User: How does a nanobody grip a surface where greasy and aromatic side chains lie among acidic ones? My target is the sugar ABC transporter ATPase from Aquimarina, possibly just one domain.

Target sequence: MSDTYISIVPTKIEKGKAAMLAEKFKSKLITDKIISKDCTPSENVASILVNNDDKFKSLENNKLEIVTNRKVFENGGNGLVEITCSKCDFDIIESNWMDAVEEWYYDSGKDDFRCPNCSNQTSITEYLFNPQWGFSELGFTFWNWPEFTEKFVSEIENLLGSKVGIVYGRI

Starting nanobody: QVQLVESGGGLVQAEGSLRLSCLVSGDLGIFYILGWYRQAPGKQREFVARIFTTGRTNYADSVRGRFTISKDNSKKTLYLQMGSLQPEDTAVYYCRLESSLDYWGQGTQVTVSS

Co-folded model of the target and the binder:
């Protein structure tokens, strides 16, 4: 049996704010009855789902996992198709880009990657991963949940004060 | 599913050596960290060593120079070579996968007698 997940990952948060934003996020979802205090789906969960369906509530593995430590949010068994330079669209997937990801993970200050096509040098986190990845000290992983509405995602962006990435994974 | 199964624990005399193994099954994703953690009775679980997809390694200060983490991709096995063992190394040792996901093995007991 495979599990899937959807991670909501803010693209930029103020340093030192992950725990506060995590509590704000959790409190909002509890107040709206999207989740219970134990982070399982609650009575209003269908209202934020594209399929408007709450049958997944009966699954054993359906919790929200809140991550407040530095993490690379990637796609698991869904794979990675390309990583493109934000300036020139050159695909760097055949390069040593993973070394820069490790530098980001260690927070070494050395996570820049130079595009071999246009010489643009930016953090590896500024490259466009397809399917999308997330790089953050804050993330919200929803185990075996259906897809969220655009309205819900927008509400979360407003709540967190940041654009978010939506990372789809499978194990 | 990802599964992690430790083996190789046991009883060993001080200054002895052991090699722990962790058989990894399932899909690890693209960016992952495999590691060893340990927990002595009545204490919190603590980091021992980790190895990244690229082969980079990181060790706790208490084991640096005595323990070596390594990986055999063809056997899908993570290793911890433990040397110069002391009674303070006595603990249950756990294999861990970190990526988008967080998985733990069941643990294997290491007991170092003086």

Advisor: It must cover the nonpolar patches without stranding charges away from water. The site includes a helix bearing target M98, E102 and Y105, a loop around E74, and strand residues Y5, V72 and I171. Numbering is sequential along each chain, not an antibody scheme. All structures and outcomes here are computed, not measured.

User: Each round edits the parent, the best binder so far. What does T53I do in CDR2?

Advisor: The modelled interaction is about the same, so the parent stays. Threonine has no steady contact, while isoleucine reaches target M98, a suitably nonpolar partner, without evident benefit.

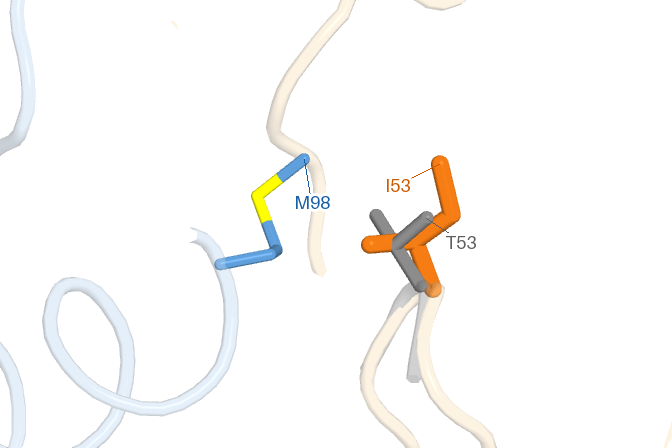
T53I beside target M98, with the old side chain gray, the new one orange and target residues blue. These views use one predicted model apiece and draw its polar contacts as dashes; the text follows the consensus of the predictions, so the two can differ.

User: What about I30N+I33Y in CDR1?

Advisor: The modelled interaction gets far weaker, and the pair is dropped. Binder I30 normally rests against target G79, L80 and W133, and binder I33 against target Y105. Added polarity or bulk could be responsible, but the variant cannot be placed reliably.

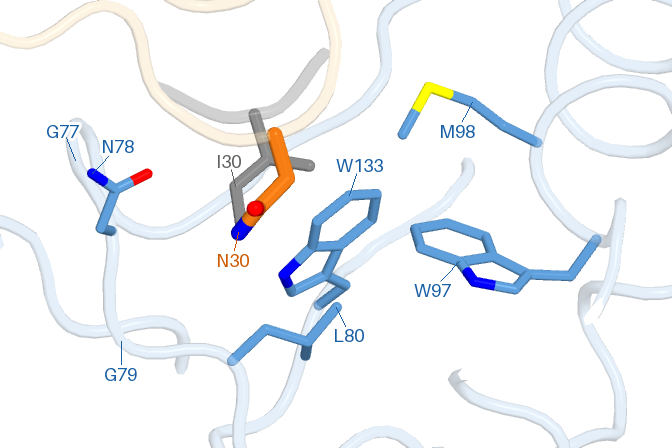
I30N near target G79, L80 and W133.

User: And G29A+R56Y?

Advisor: This pair weakens the modelled interaction and is discarded. Binder R56 loses its salt bridges to target E102 and E103, and neither new residue makes steady contact. The binder shifts, breaking CDR1's backbone hydrogen bonds to target E74. Lost charge pairing is plausible, though alanine may also constrain the loop.

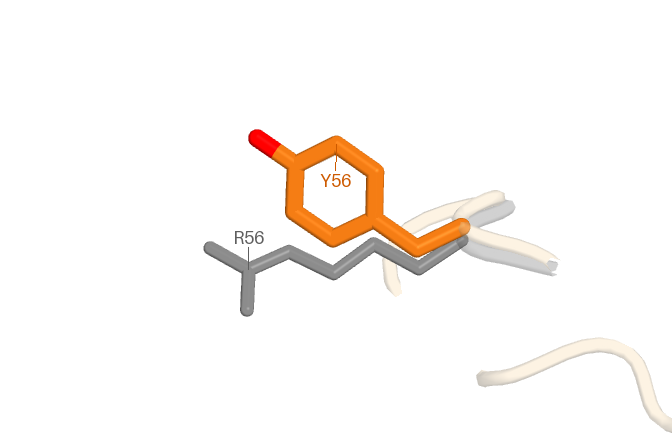
R56Y, with the old binder laid onto the new pose and no target residue close enough to draw.

User: How does S99G+L101R fare in CDR3?

Advisor: The modelled interaction gets stronger, making this the parent. Serine only grazes target K71 and V72, whereas glycine's backbone hydrogen-bonds to target V72 and Y105. Arginine keeps leucine's contact with target I171 but gives up Y5 and W143. Glycine may let the loop settle closer, though neither edit is tested alone.

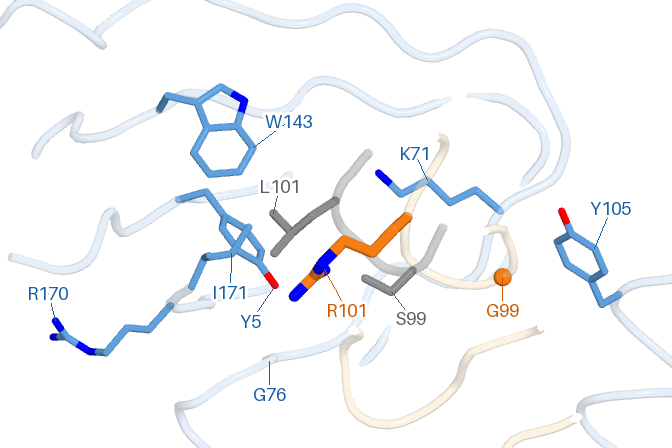
S99G+L101R near target Y5, K71, Y105, W143 and I171.

User: What happens with F31H+T53S?

Advisor: A much weaker modelled interaction results, so the parent stands. Binder F31 nestles among target V72, V101, E102, Y105 and W133, and in this parent T53 touches target M98. The smaller, more polar replacements may cover these surfaces poorly, but no dependable structure emerges.

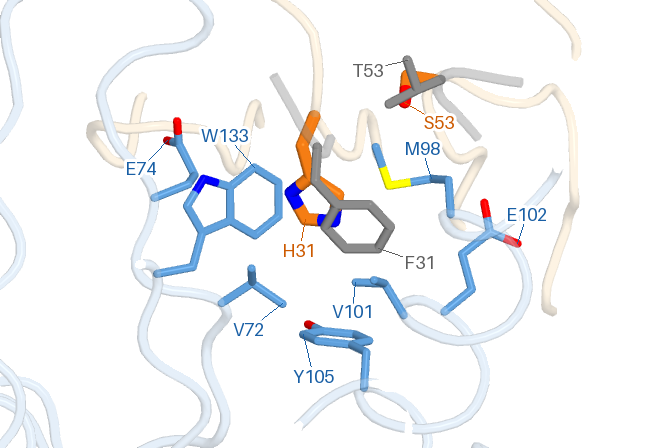
F31H+T53S near target V72, M98, V101, Y105 and W133.

User: And D27L+F31I?

Advisor: The modelled interaction gets far weaker, and neither edit is kept. Leucine touches target I171, as aspartate does. Isoleucine retains target V72, V101 and W133 and adds M98, but loses E102 and Y105 as the binder moves. A branched side chain may lack the ring's reach across this pocket.

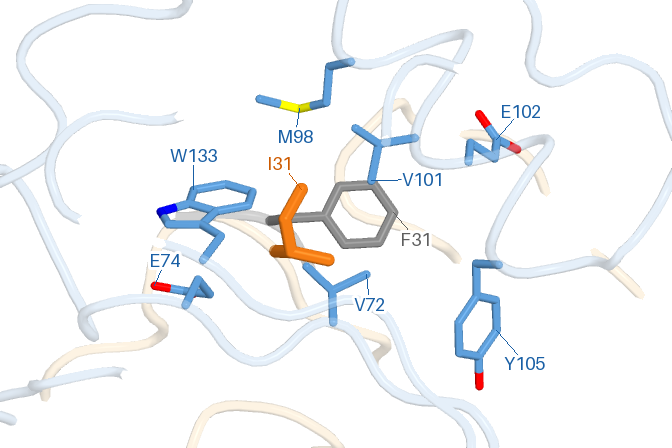
F31I among target V72, M98, V101, E102, Y105 and W133.

User: What does F31I+S100E give?

Advisor: It greatly weakens the modelled interaction and is set aside, with no trustworthy placement. Besides removing the ring, it replaces a serine that hydrogen-bonds to target E74 with a glutamate that could repel it.

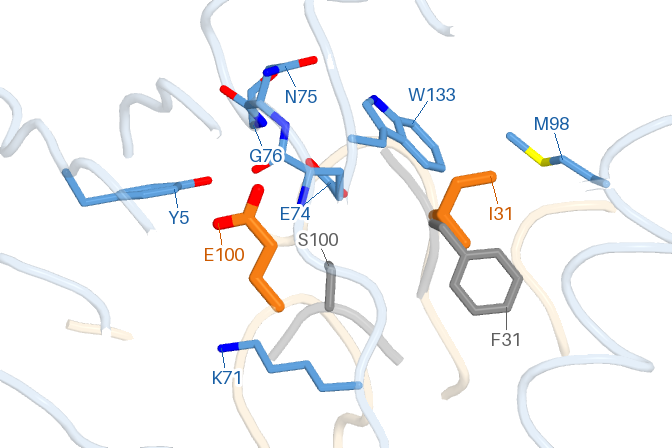
F31I+S100E laid onto the parent's pose, near target K71, E74, M98 and W133.

User: How about T53I+S100I?

Advisor: The modelled interaction gets stronger, and both edits carry forward. Binder I100 trades serine's hydrogen bond to target E74 for packing against Y5, E74, W143 and I171, keeping its backbone bond to K71. Binder I53 still touches target M98 and adds a backbone hydrogen bond to E102. Since T53I alone is neutral, covering the nonpolar strand surface may matter more, but that comparison involves an earlier parent.

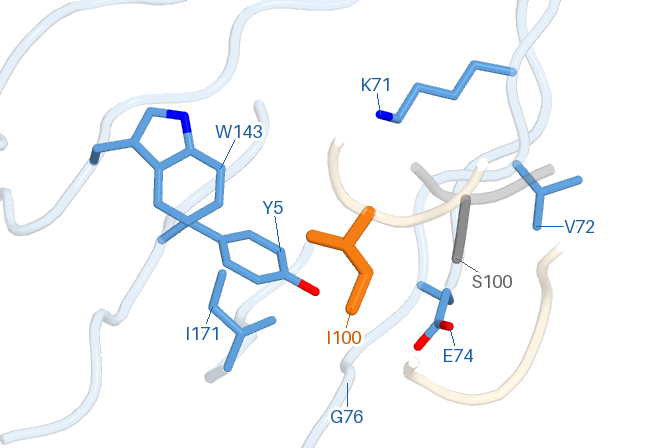
S100I near target Y5, K71, E74, W143 and I171.

User: What follows from E98V+R101N?

Advisor: The modelled interaction is essentially unchanged, and the parent remains. Valine only brushes target Y105, to which glutamate hydrogen-bonds. Asparagine keeps arginine's contact with target W143 but not its hydrogen bond to N61. Both bonds look dispensable, unless the edits offset each other.

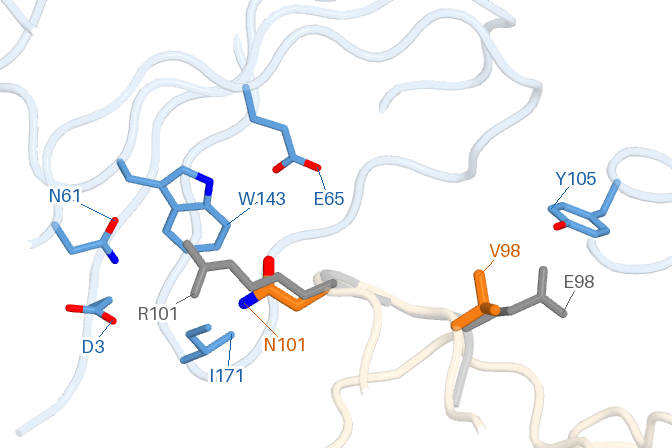
E98V+R101N near target N61, Y105 and W143.

User: And I33V by itself?

Advisor: It strengthens the modelled interaction and joins the parent. Both side chains lie against target Y105, and binder R56 gains packing with target E103. The shorter residue may let the helix sit more comfortably, though the contacts do not really explain the gain.

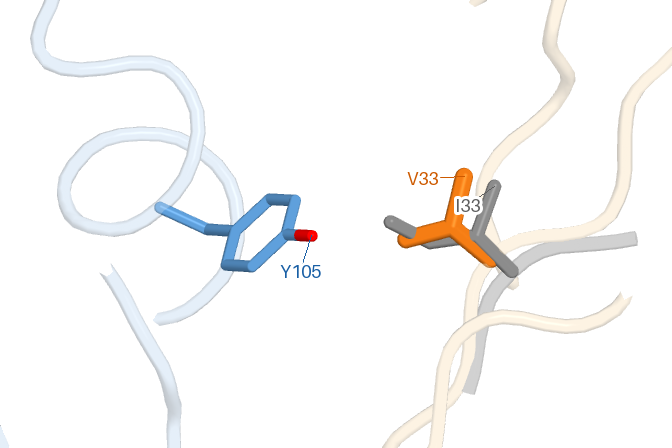
I33V beside target Y105.

User: What does F31E+Y103F do?

Advisor: The modelled interaction gets much weaker, so both are dropped, and the binder's position becomes uncertain. Binder Y103 hardly reaches target I171, whereas F31 is surrounded by target residues. Putting a charge in that greasy pocket, beside target E102, is the likelier cause.

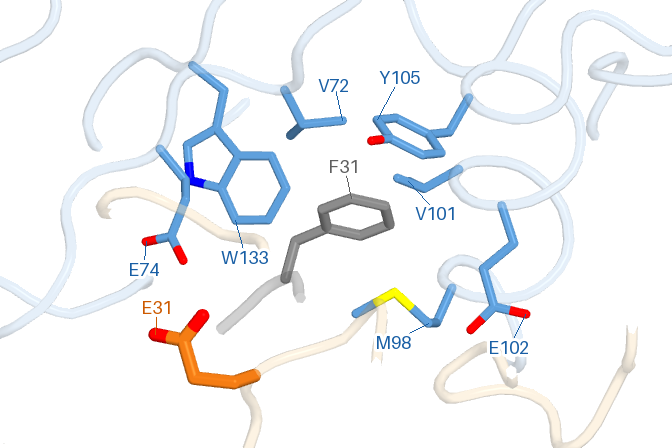
F31E laid onto the parent's pose, among target V72, M98, V101, E102 and Y105.

User: And G29N+I53T?

Advisor: They make the modelled interaction weaker and are not retained. Asparagine presses against target E74 and G76, where glycine only skims E74. Threonine loses target M98 and the backbone bond to E102, while binder I100 loses its packing with target E74. Either crowding at the loop or a looser hold on the helix could explain it.

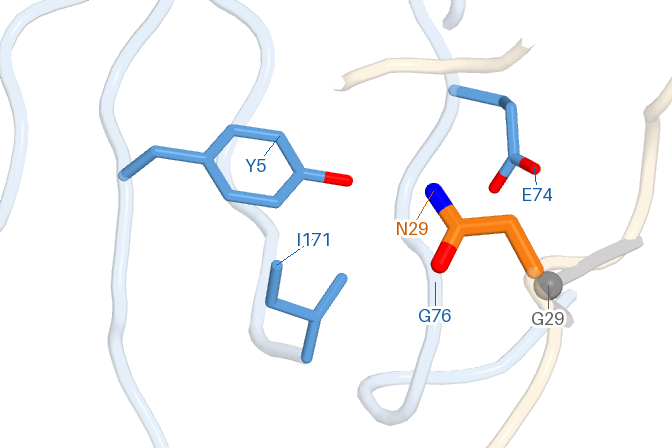
G29N near target E74 and G76.

User: How does I30Y+I100S turn out?

Advisor: The modelled interaction gets weaker, leaving the parent in place. Tyrosine spreads further along the target loop, hydrogen-bonding to the backbone of G79 and L80. Serine hydrogen-bonds to target Y5 but gives up isoleucine's packing with E74 and I171. The new polar contacts apparently do not compensate.

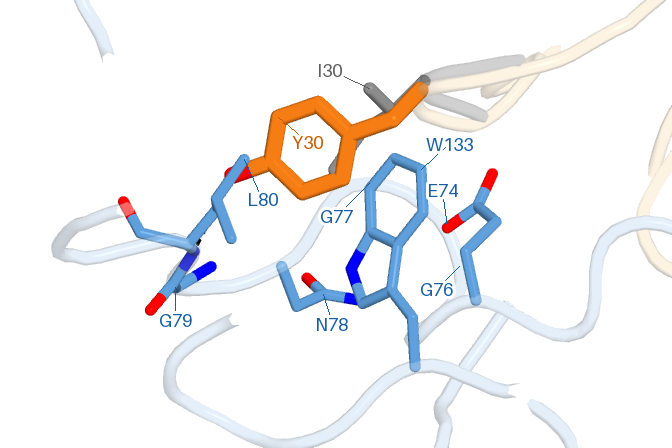
I30Y along target E74, G77, N78, G79, L80 and W133.

User: What about I53K+I100S?

Advisor: A weaker modelled interaction rules this pair out. Lysine keeps the backbone bond to target E102 but loses M98 and forms no salt bridge. Serine hydrogen-bonds to target E74 but leaves I171, and CDR1's backbone bonds to E74 disappear. Both rounds containing I100S decline, suggesting that isoleucine matters there, though neither isolates it.

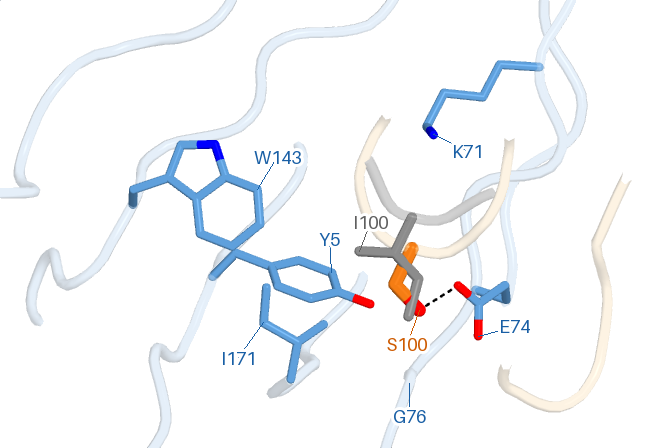
I100S near target Y5, K71, E74 and I171.

User: And I30N+T54N?

Advisor: The modelled interaction gets weaker, and the parent is kept. Binder N30 adds hydrogen bonds to target E74 and G76 but loses G79. Binder N54 swaps threonine's side-chain bond to target E102 for one to D99, and binder I53 comes away from target M98. These bonds may barely repay the cost of shedding water.

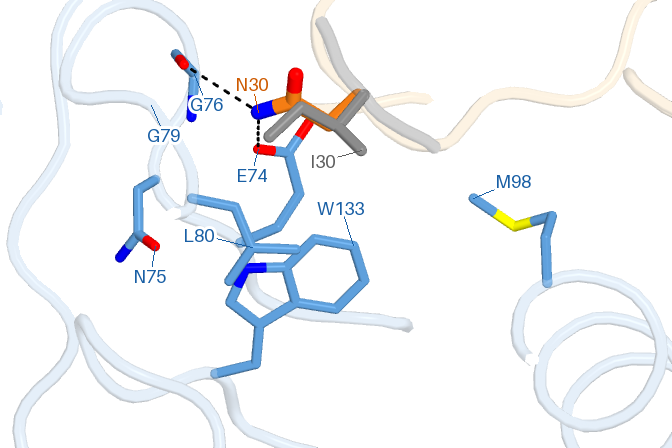
I30N near target E74, G76, G79 and W133.

User: Which design comes out best?

Advisor: The one carrying I33V+T53I+S99G+S100I+L101R. Its modelled interaction is far stronger than the starting design's, and its interface is confidently predicted.

Final nanobody: QVQLVESGGGLVQAEGSLRLSCLVSGDLGIFYVLGWYRQAPGKQREFVARIFITGRTNYADSVRGRFTISKDNSKKTLYLQMGSLQPEDTAVYYCRLEGIRDYWGQGTQVTVSS

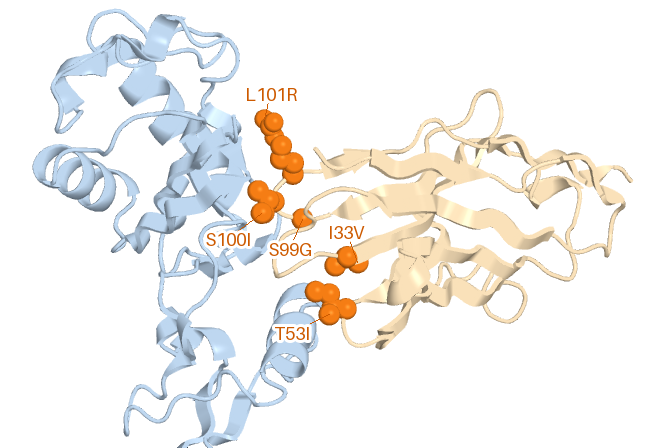
The final complex, with the target pale blue, the binder pale orange and side chains that differ from the start as orange spheres.

User: So what does this target want from a binder?

Advisor: The predictions favor nonpolar side chains held in place by backbone hydrogen bonds. In CDR1, they favor binder F31 among target V72, M98, V101 and Y105, binder I30 against target W133, and the compact binder V33 against target Y105. In CDR2, binder I53 covers target M98, while binder T54 and R56 offer a hydroxyl and a positive charge to target E102 and E103. In CDR3, binder G99 and I100 bond through their backbones to target K71, with the isoleucine covering target Y5 and I171. Binder positions 98 and 101 appear more tolerant.

The predictions disfavor replacing binder F31 above all, and also enlarging binder G29, removing R56's charge, or making binder positions 30 and 100 polar. Each of those warnings rests on paired edits, so individual blame remains an inference.